# A minibinder interface on Roseibium nucleoside 2-deoxyribosyltransferase

The binder covers an exposed helix of nucleoside 2-deoxyribosyltransferase from an unclassified Roseibium, together with a glutamate-rich loop and the edge of a neighbouring helix. This surface mixes charged side chains with hydrophobic patches. The structures and outcomes described here are all computational predictions, and none comes from an experiment.

Target sequence: MKTGRKTQPNRIAICGSMTFLSNMEILAHKLSMLGYQPNTPVPEEENLDWDELPTAKAIALKKQFLSGYFETIRESDIVLIANFKKHGVDGYIGANTLMEAACGYALHKPVYLLFAPGSQNCRLEALAIASGVLEGDLAGLPPLDAIV

Starting minibinder, 94 residues: SELERLKKKIEKLLEEYQKRFPYMWLIGDKVTPFDPESLPPDEQKKVKEWLKLRGKIKYLMFKMKKKLKEEGYSEDFMEFLEKVKEILNRVRPN

Predicted starting complex, target first:
């Protein structure tokens, strides 16, 4: 039987601030054209106002989104941190994104930063768990043919 | 059932999606910081509509996955979710 390990290690969990949604979907499109299987974060329900939610409901909802995306990361082969510029910080990484990067790292997934992170509180931690920094070049990702 | 209600909602949105966006939409050749406001107005509108419809579908899929965990696995609904995912990730024809 010629059944080698044929799981195509091409599943990529894209993590980033929801302010980068358009960029993450474009990134996913480019990755799909290259033969990867990208996932992007699930957007919140339209018109959700976090400030108006009771705290208990806000916490429960946050848990549902985080737990759901942690499962996506577990099912992925690669974690890609879509760290575009925000608030004047190059390579911005927010709290949710850092937690997702750490999740991938703890699950022994290679974690890539799309851009070099600028000055911010989590810069050292993000670099410590990263397998690489792509500097916008997707050719730096693990090649699909090296895994078969 | 709630799962059947969610499925019908997804199917309606997916029919609209396939008609308007039959494959993923190429916007550029290289990964660079993308500023939607730099696009012509008609392209900005098109990207916004694409993202909105994808987001609605993905949110309903998220709700369906949550419901399946609560009520027990259903192969029929899981297969449905796989088909929706394939359509959302369809690249343009060569």
């Amino acid at each position: 039987m010629k059944t080698g390990r044929k799981t195509q290690p091409n599943r990529i969990a894209i993590c980033g601030s929801m302010t980068f949604l358009s960029n993450m979907e474009i990134l996913a499109h480019k990755l799909s054209m290259l033969g990867y299987q990208p996932n992007t974060p699930v957007p919140e329900e339209e018109n959700l106002d976090w400030d108006e939610l009771p705290t208990a409901k806000a916490i429960a909802l946050k848990k549902q989104f985080l737990s759901g995306y942690f499962e996506t990361i577990r099912e992925s082969d690669i974690v890609l941190i879509a760290n575009f510029k925000k608030h004047g910080v190059d390579g911005y990484i927010g709290a949710n994104t850092l937690m997702e990067a750490a999740c991938g790292y703890a699950l022994h997934k290679p974690v890539y930063l799309l851009f070099a992170p600028g000055s911010q509180n989590c810069r050292l931690e993000a670099l410590a768990i990263a397998s690489g920094v792509l500097e916008g070049d997707l050719a730096g990702l693990p090649p699909l043919d090296a895994i078969v | 059932s709630e799962l059947e209600r969610l499925k019908k909602k997804i199917e309606k949105l997916l029919e609209e999606y396939q008609k308007r966006f039959p494959y993923m939409w190429l916007i550029g050749d290289k990964v660079t910081p993308f500023d939607p406001e730099s696009l012509p107005p008609d392209e900005q509108k098109k990207v916004k509509e694409w993202l909105k419809l994808r987001g609605k579908i993905k949110y309903l899929m998220f709700k369906m996955k949550k419901k399946l965990k609560e009520e027990g696995y259903s192969e029929d609904f899981m297969e449905f979710l796989e088909k929706v995912k394939e359509i959302l990730n369809r690249v343009r024809p060569n």

Each round makes one or two substitutions in the parent, the best design so far, and is judged against it.

## The flanks of the interface

Round 1 combines M24G and F62Q. The binder's Met24, in helix 2, rests on target Ala28 and His29, while its Phe62, in helix 3, lies against target Val42, Gln64 and Phe65. Predicted affinity falls steeply, and the parent is retained. The variant cannot be placed reliably on the target. Stripping hydrophobic surface from two separate patches is a plausible cause, although the share of each substitution is unknown.

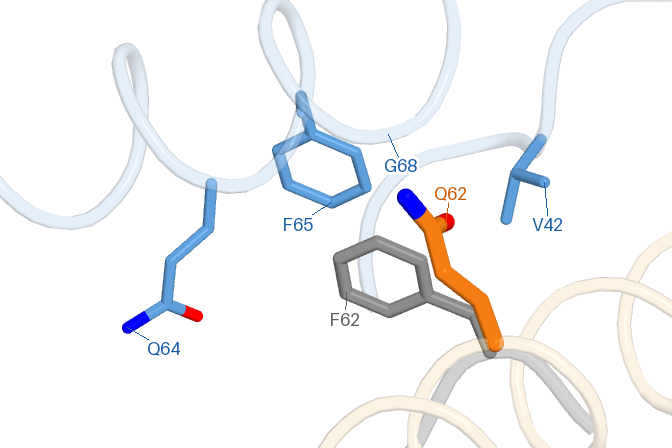
F62Q, overlaid on the parent's pose, is shown with the old side chain in gray, the new one in orange, and target Val42, Gln64, Phe65 and Gly68 in blue. The close-ups each come from a single predicted structure, whose polar contacts are dashed; the text goes by what most predictions agree on, which may be fewer bonds.

Round 2 makes K52L and K56N in helix 3, where Lys52 forms a salt bridge with target Glu46 and Lys56 only grazes it. Predicted binding is weaker, and the pair is set aside. No dependable bound model emerges. Both positive charges are gone and a hydrophobic leucine now occupies a position that faced an acidic loop, but which change matters is unresolved.

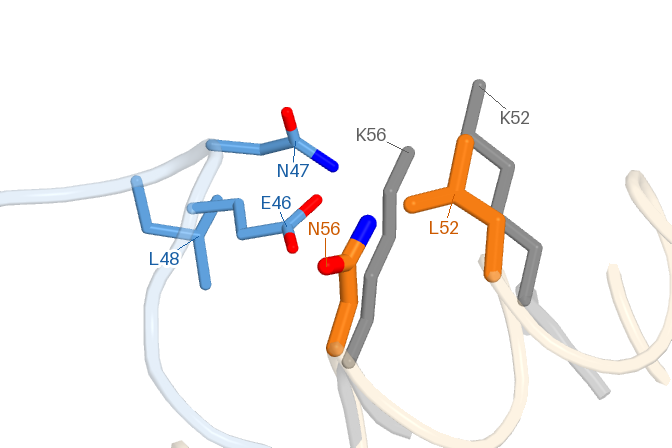
K52L and K56N are shown near target Glu46, Asn47 and Leu48.

Round 3 pairs K52L, again replacing the partner of target Glu46, with D29P in helix 2, where Asp29 brushes target Lys30. The variant comes out behind in the prediction and is dropped. Its placement is uncertain. Proline lacks a backbone amide hydrogen and may disturb the helix, though the leucine shared with round 2 could equally be responsible.

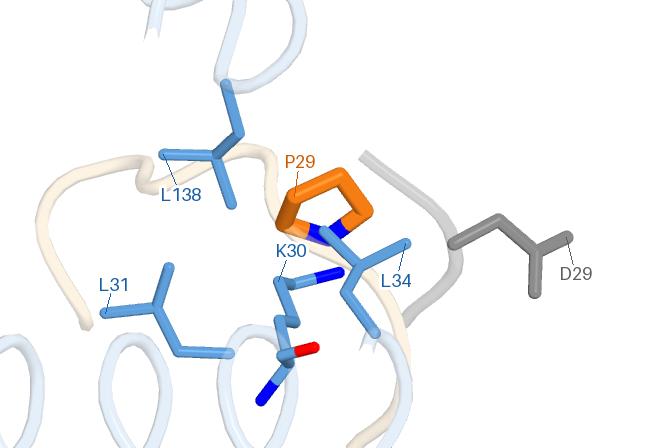
D29P is overlaid on the parent's pose beside target Lys30, Leu31, Leu34 and Leu138.

## The helix around target Ser22

Round 4 introduces F34Q and L51K. Phe34, in a binder loop, contacts target Ser22 and Ile26 and makes a backbone hydrogen bond to Asn23. Leu51, in binder helix 3, sits against target Ser22 and Glu25. Predicted binding is much weaker, so neither substitution is kept. With no trustworthy model of the complex, one can only infer that polar side chains replace this hydrophobic packing poorly, at one position or both.

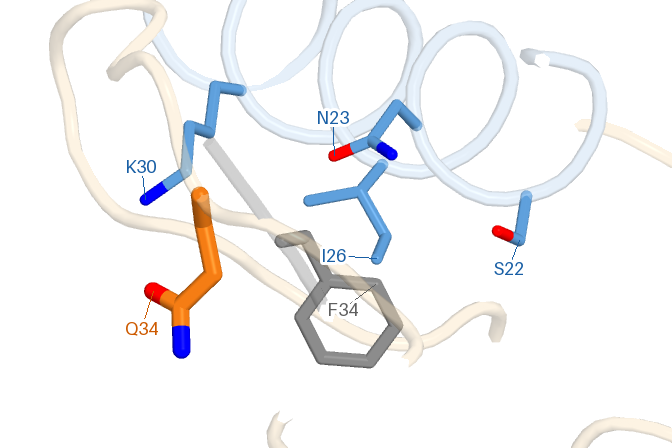
F34Q is overlaid on the parent's pose with target Ser22, Asn23, Ile26 and Lys30.

Round 5 makes L51H alone, replacing the leucine that lies on target Ser22 and Glu25. It is expected to hurt badly, and the parent stands. The binding arrangement is again unsettled, but here the loss belongs to one position. A rigid, polar imidazole ring probably fits poorly so close to the target helix.

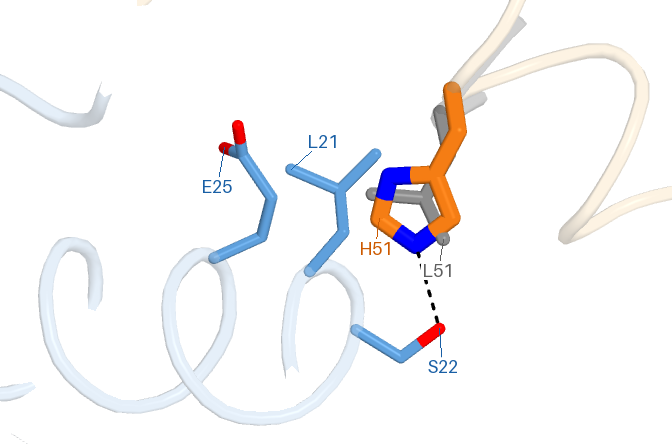
L51H is shown with target Leu21, Ser22 and Glu25.

Round 6 changes the same leucine, over target Ser22 and Glu25, with L51V. Predicted affinity rises sharply, and this variant becomes the parent. Val51 keeps both contacts and adds target Leu21, while the binder's Phe34 gains packing against target Lys30. Valine is shorter than leucine but still aliphatic, so it may let the helices settle together more closely. The gain at Phe34 suggests an adjustment that extends beyond the substituted site.

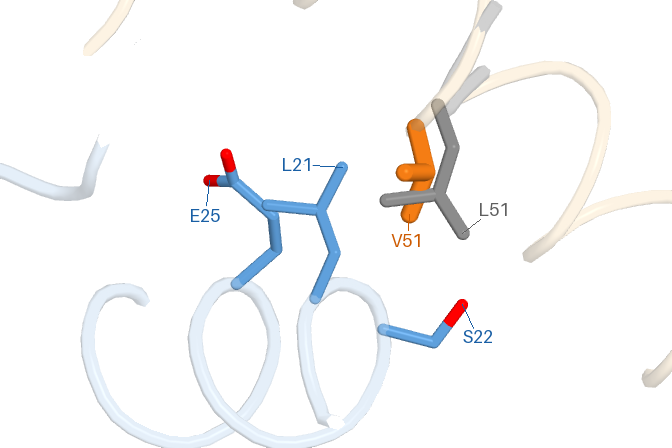
L51V is shown with target Leu21, Ser22 and Glu25.

Round 7 tests F34P. As modelled in the new parent, Phe34 keeps its backbone hydrogen bond to target Asn23 and lies among Leu27, Lys30, Phe84, Leu114, Phe115 and Gly136. Predicted binding is essentially unchanged, and phenylalanine stays. Pro34 reaches only target Ile26 and Lys30, while the binder's Pro36 now meets target Asn23. A stiffer loop might offset the lost packing, but the contacts alone do not explain this tolerance.

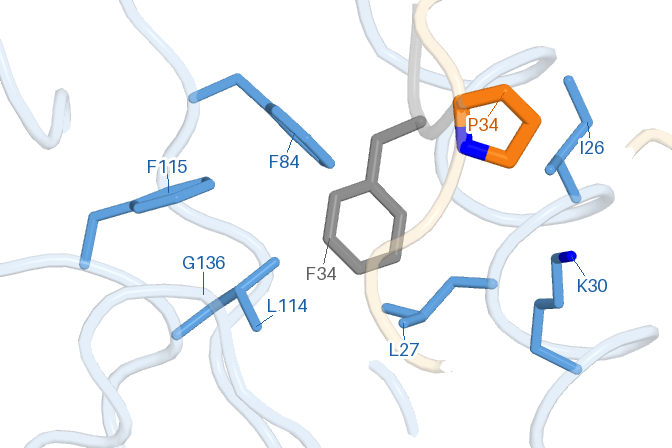
F34P is shown among target Ile26, Leu27, Lys30, Phe84, Leu114, Phe115 and Gly136.

## The target surface from His29 to Glu46

Round 8 combines K52R and F62V in helix 3. Lys52 pairs with target Glu46, and Phe62 covers target Val42, Gln64 and Phe65. Predicted affinity falls, and the variant is discarded. Arg52 preserves the salt bridge, whereas Val62 reaches only Val42. The binder's Tyr59 loses Val42, and its Lys58 gives up a hydrogen bond to the backbone of target Pro41 while gaining contact with Val42. A salt bridge also appears between binder Lys69 and target Glu71. Loss of the broad aromatic ring is the likelier cause, although it is not tested alone.

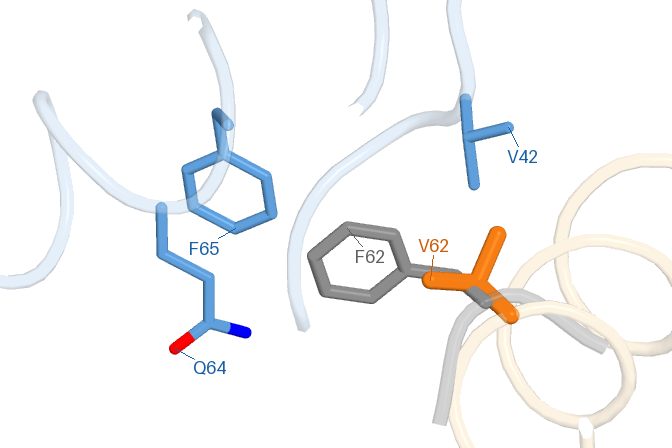
F62V is shown against target Val42, Gln64 and Phe65.

Round 9 makes L26Y in helix 2 and N89H in helix 4. Leu26 rests on target His29 and Met33, and Asn89 lies just within reach of target Ser32 and Pro38. The prediction is about level with the parent, which is retained. Tyr26 holds no consistent contact, while His89 leans on Pro38 and hydrogen-bonds to its backbone. The loss and gain may cancel, or both sites may contribute little.

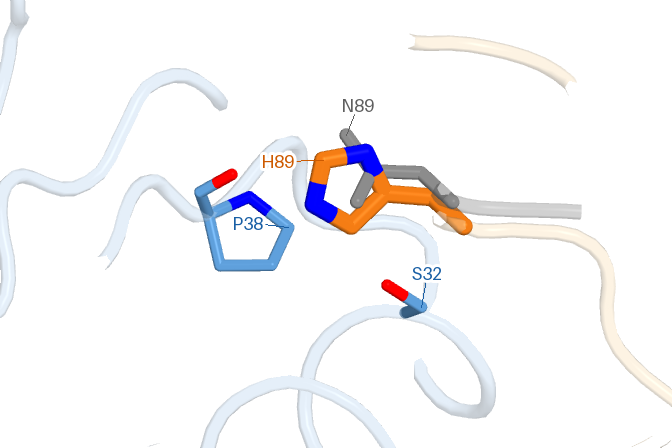
N89H is shown with target Ser32 and Pro38.

Round 10 brings together P33G, in the loop that carries Phe34, and K66N, in helix 3. Pro33 skims target Ile26 and Lys30, and Lys66 has only marginal contact with target Gln64. Predicted binding is stronger, and both substitutions join Val51 in the new parent. Gly33 and the binder's Val31 each gain a backbone hydrogen bond to target Lys30, while Asn66 remains at the fringe of Gln64. Elsewhere, binder Lys56 forms a salt bridge with target Glu46, and binder Pro36 leaves target Ile26. Glycine may free the loop to turn its backbone toward Lys30, but a contribution from K66N cannot be excluded.

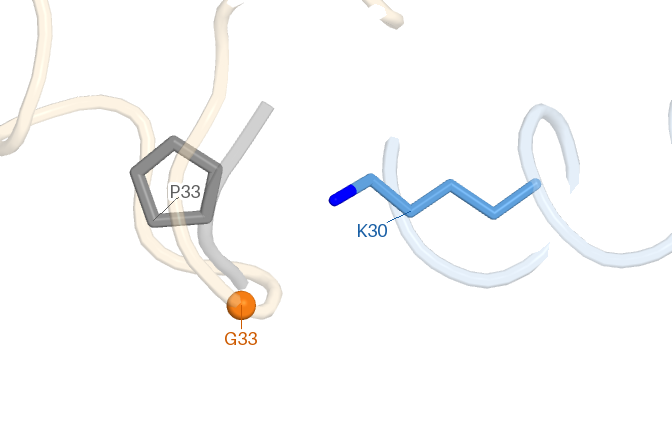
P33G is shown beside target Lys30.

## The acidic loop and the rim at target Met33

Round 11 makes K52R and K56R, replacing lysines that both form salt bridges with target Glu46. Predicted affinity holds steady, and the lysines remain. Both arginines lie against Glu46, but only Arg52 keeps a salt bridge. The larger guanidinium groups appear to offer no net advantage here.

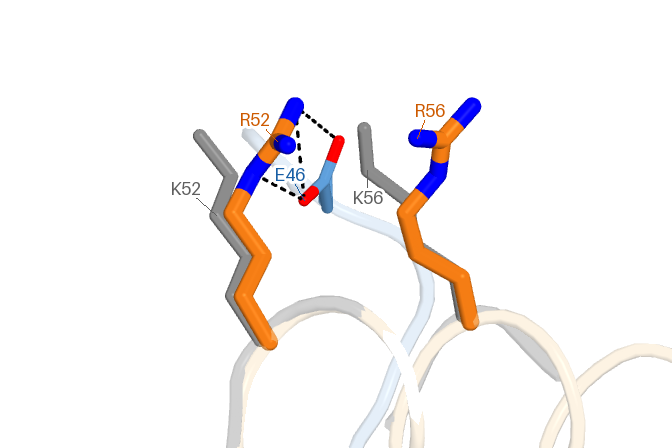
K52R and K56R are shown with target Glu46.

Round 12 alters two binder loops with F34W and R92P. Phe34 hydrogen-bonds through the backbone to target Asn23 and occupies the patch formed by Leu27, Lys30, Phe84, Leu114, Phe115, Gly136 and Leu138. Arg92 scarcely reaches target Met33. The pair comes out behind in the prediction and is not carried forward. Trp34 keeps the hydrogen bond but loses Leu114, Phe115 and Gly136, while Pro92 settles against Met33. The indole may be too bulky to seat as phenylalanine does, though proline could also strain the binder's tail.

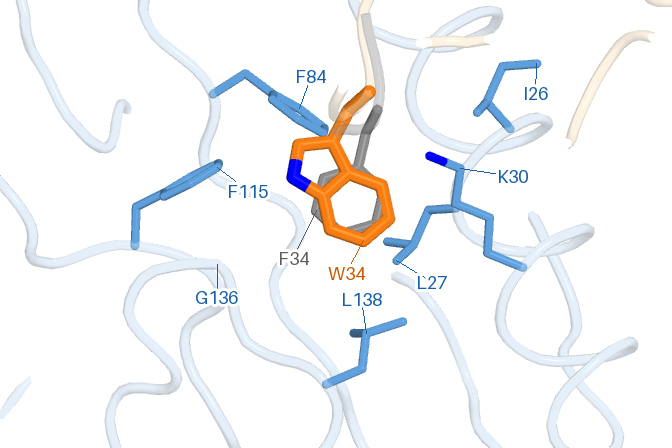
F34W is shown among target Ile26, Leu27, Lys30, Phe84, Phe115, Gly136 and Leu138.

Round 13 combines D29E and K52E. The binder's Asp29 now lightly touches target Met33, and its Lys52 pairs with target Glu46. Predicted binding hardly moves, and the parent is kept. Neither new glutamate makes a lasting contact with the target. Tolerance of a charge reversal suggests that the Lys52 salt bridge is dispensable in this parent, perhaps because Lys56 also engages Glu46. It also cautions against blaming rounds 2 and 3 on that bridge alone.

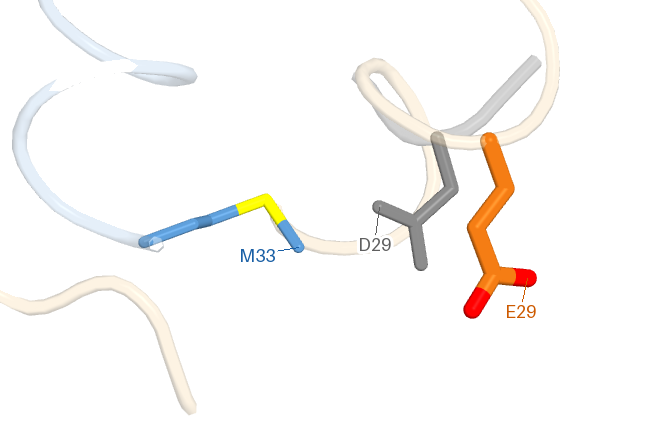
D29E is shown near target Met33.

Round 14 introduces P36H and Y59H. Pro36, in a binder loop, sits at the edge of target Ser22, Asn23 and Ile26. Tyr59, in helix 3, lies across target Val42, Glu44, Glu45 and Phe65 and hydrogen-bonds to Glu45. The pair is expected neither to help nor to hurt, and is not adopted. His36 only brushes Ser22 and Ile26. His59 retains packing with Glu44 and Glu45 and hydrogen-bonds to the backbone of target Pro43 instead, suggesting that another polar ring can serve along this loop.

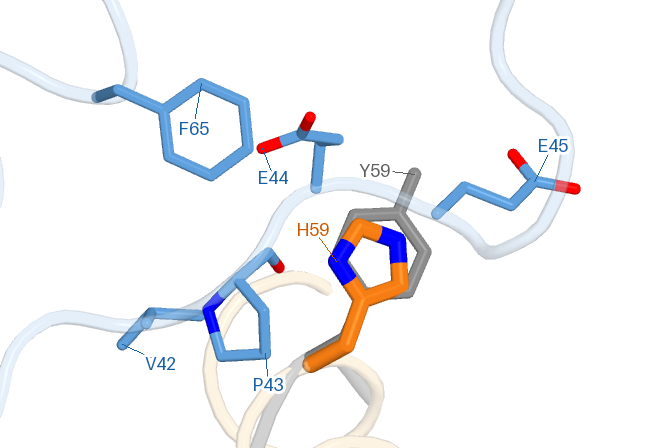
Y59H is shown with target Val42, Pro43, Glu44, Glu45 and Phe65.

Round 15 makes D29E alone, lengthening the helix 2 aspartate that grazes target Met33. Predicted affinity is about the same, so Asp29 stays. Glu29 now rests on Met33, but this peripheral contact seems to add little. The result also makes it unlikely that D29E conceals a substantial cost of K52E in round 13.

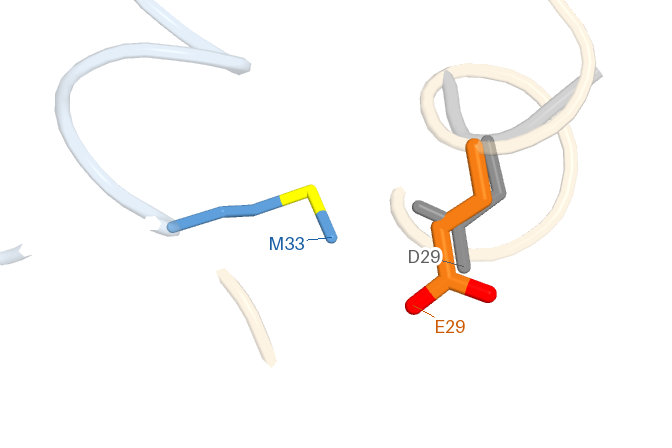
D29E is shown beside target Met33.

Round 16 tests R92K in the binder's tail, where Arg92 has a glancing contact with target Met33. The variant ties roughly with the parent in the prediction and does not replace it. Lys92 finds no stable partner, consistent with a position where neither basic side chain contributes much.

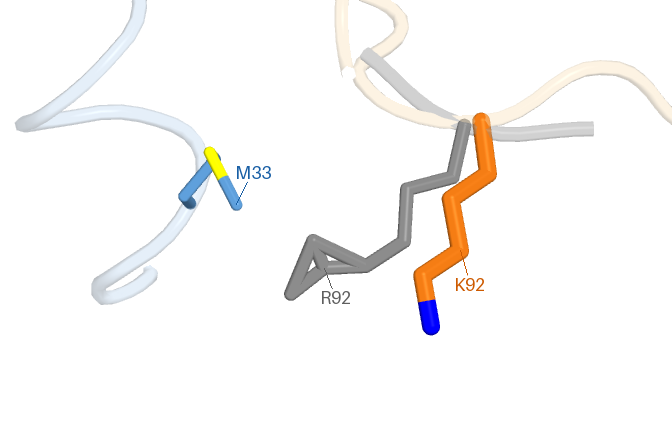
R92K is shown near target Met33.

Round 17 makes N89D in helix 4, where Asn89 skirts target Ser32 and Pro38. Predicted binding shows no clear change, and the parent stands. Asp89 retains only a faint contact with Ser32, so the added charge probably remains largely in solvent.

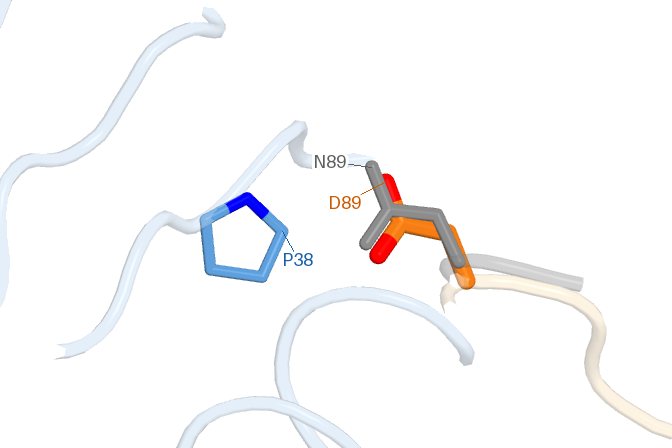
N89D is shown near target Pro38.

## The interface as a whole

The best design is the parent established in round 10, carrying P33G, L51V and K66N. Its predicted binding is far stronger than that of the starting design, and its interface is modelled with confidence.

Final sequence: SELERLKKKIEKLLEEYQKRFPYMWLIGDKVTGFDPESLPPDEQKKVKEWVKLRGKIKYLMFKMKNKLKEEGYSEDFMEFLEKVKEILNRVRPN

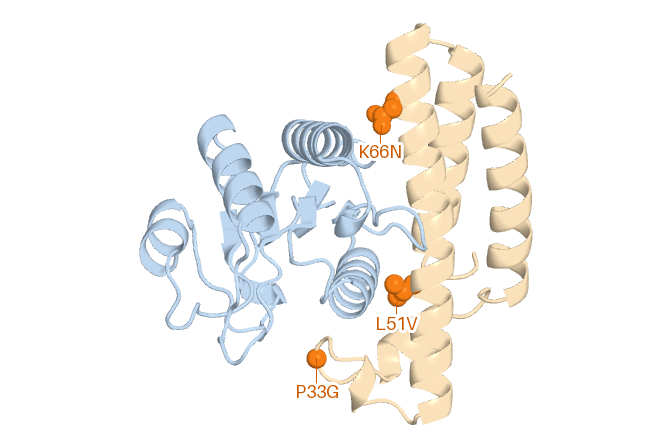
The whole final complex is shown with the target in pale blue, the binder in pale orange, and the side chains that differ from the start as orange spheres.

The predictions favor a binder whose helix 3 spans the target's exposed helix and acidic loop. The clearest preference is for a compact aliphatic side chain at binder position 51, where valine meets target Leu21, Ser22 and Glu25 and far outperforms leucine and histidine. The binder's Trp50, Arg54 and Lys58 surround Glu25 with packing and positive charge, and Lys58 also hydrogen-bonds to target Thr40 and Pro41, although these binder positions are never varied. Farther along the helix, the models support a polar aromatic residue at 59 and phenylalanine at 62, over target Val42 and Phe65.

In the binder loop, the favored arrangement has Val31 and a flexible Gly33 making backbone hydrogen bonds to target Lys30, with the caveat that glycine is tested only alongside Asn66. Phe34 fills the adjoining hydrophobic patch, though proline is tolerated there in an earlier parent. At the rim, binder Val91 covers target Ser32 and Met33, while the changes tried at binder positions 26, 29, 89 and 92 bring no predicted gain. Neither do arginines opposite target Glu46.

The predictions argue most directly against histidine at binder position 51. Paired substitutions add more tentative warnings against lysine there, glutamine or valine at 62, glutamine or tryptophan at 34, glycine at 24 and leucine at 52.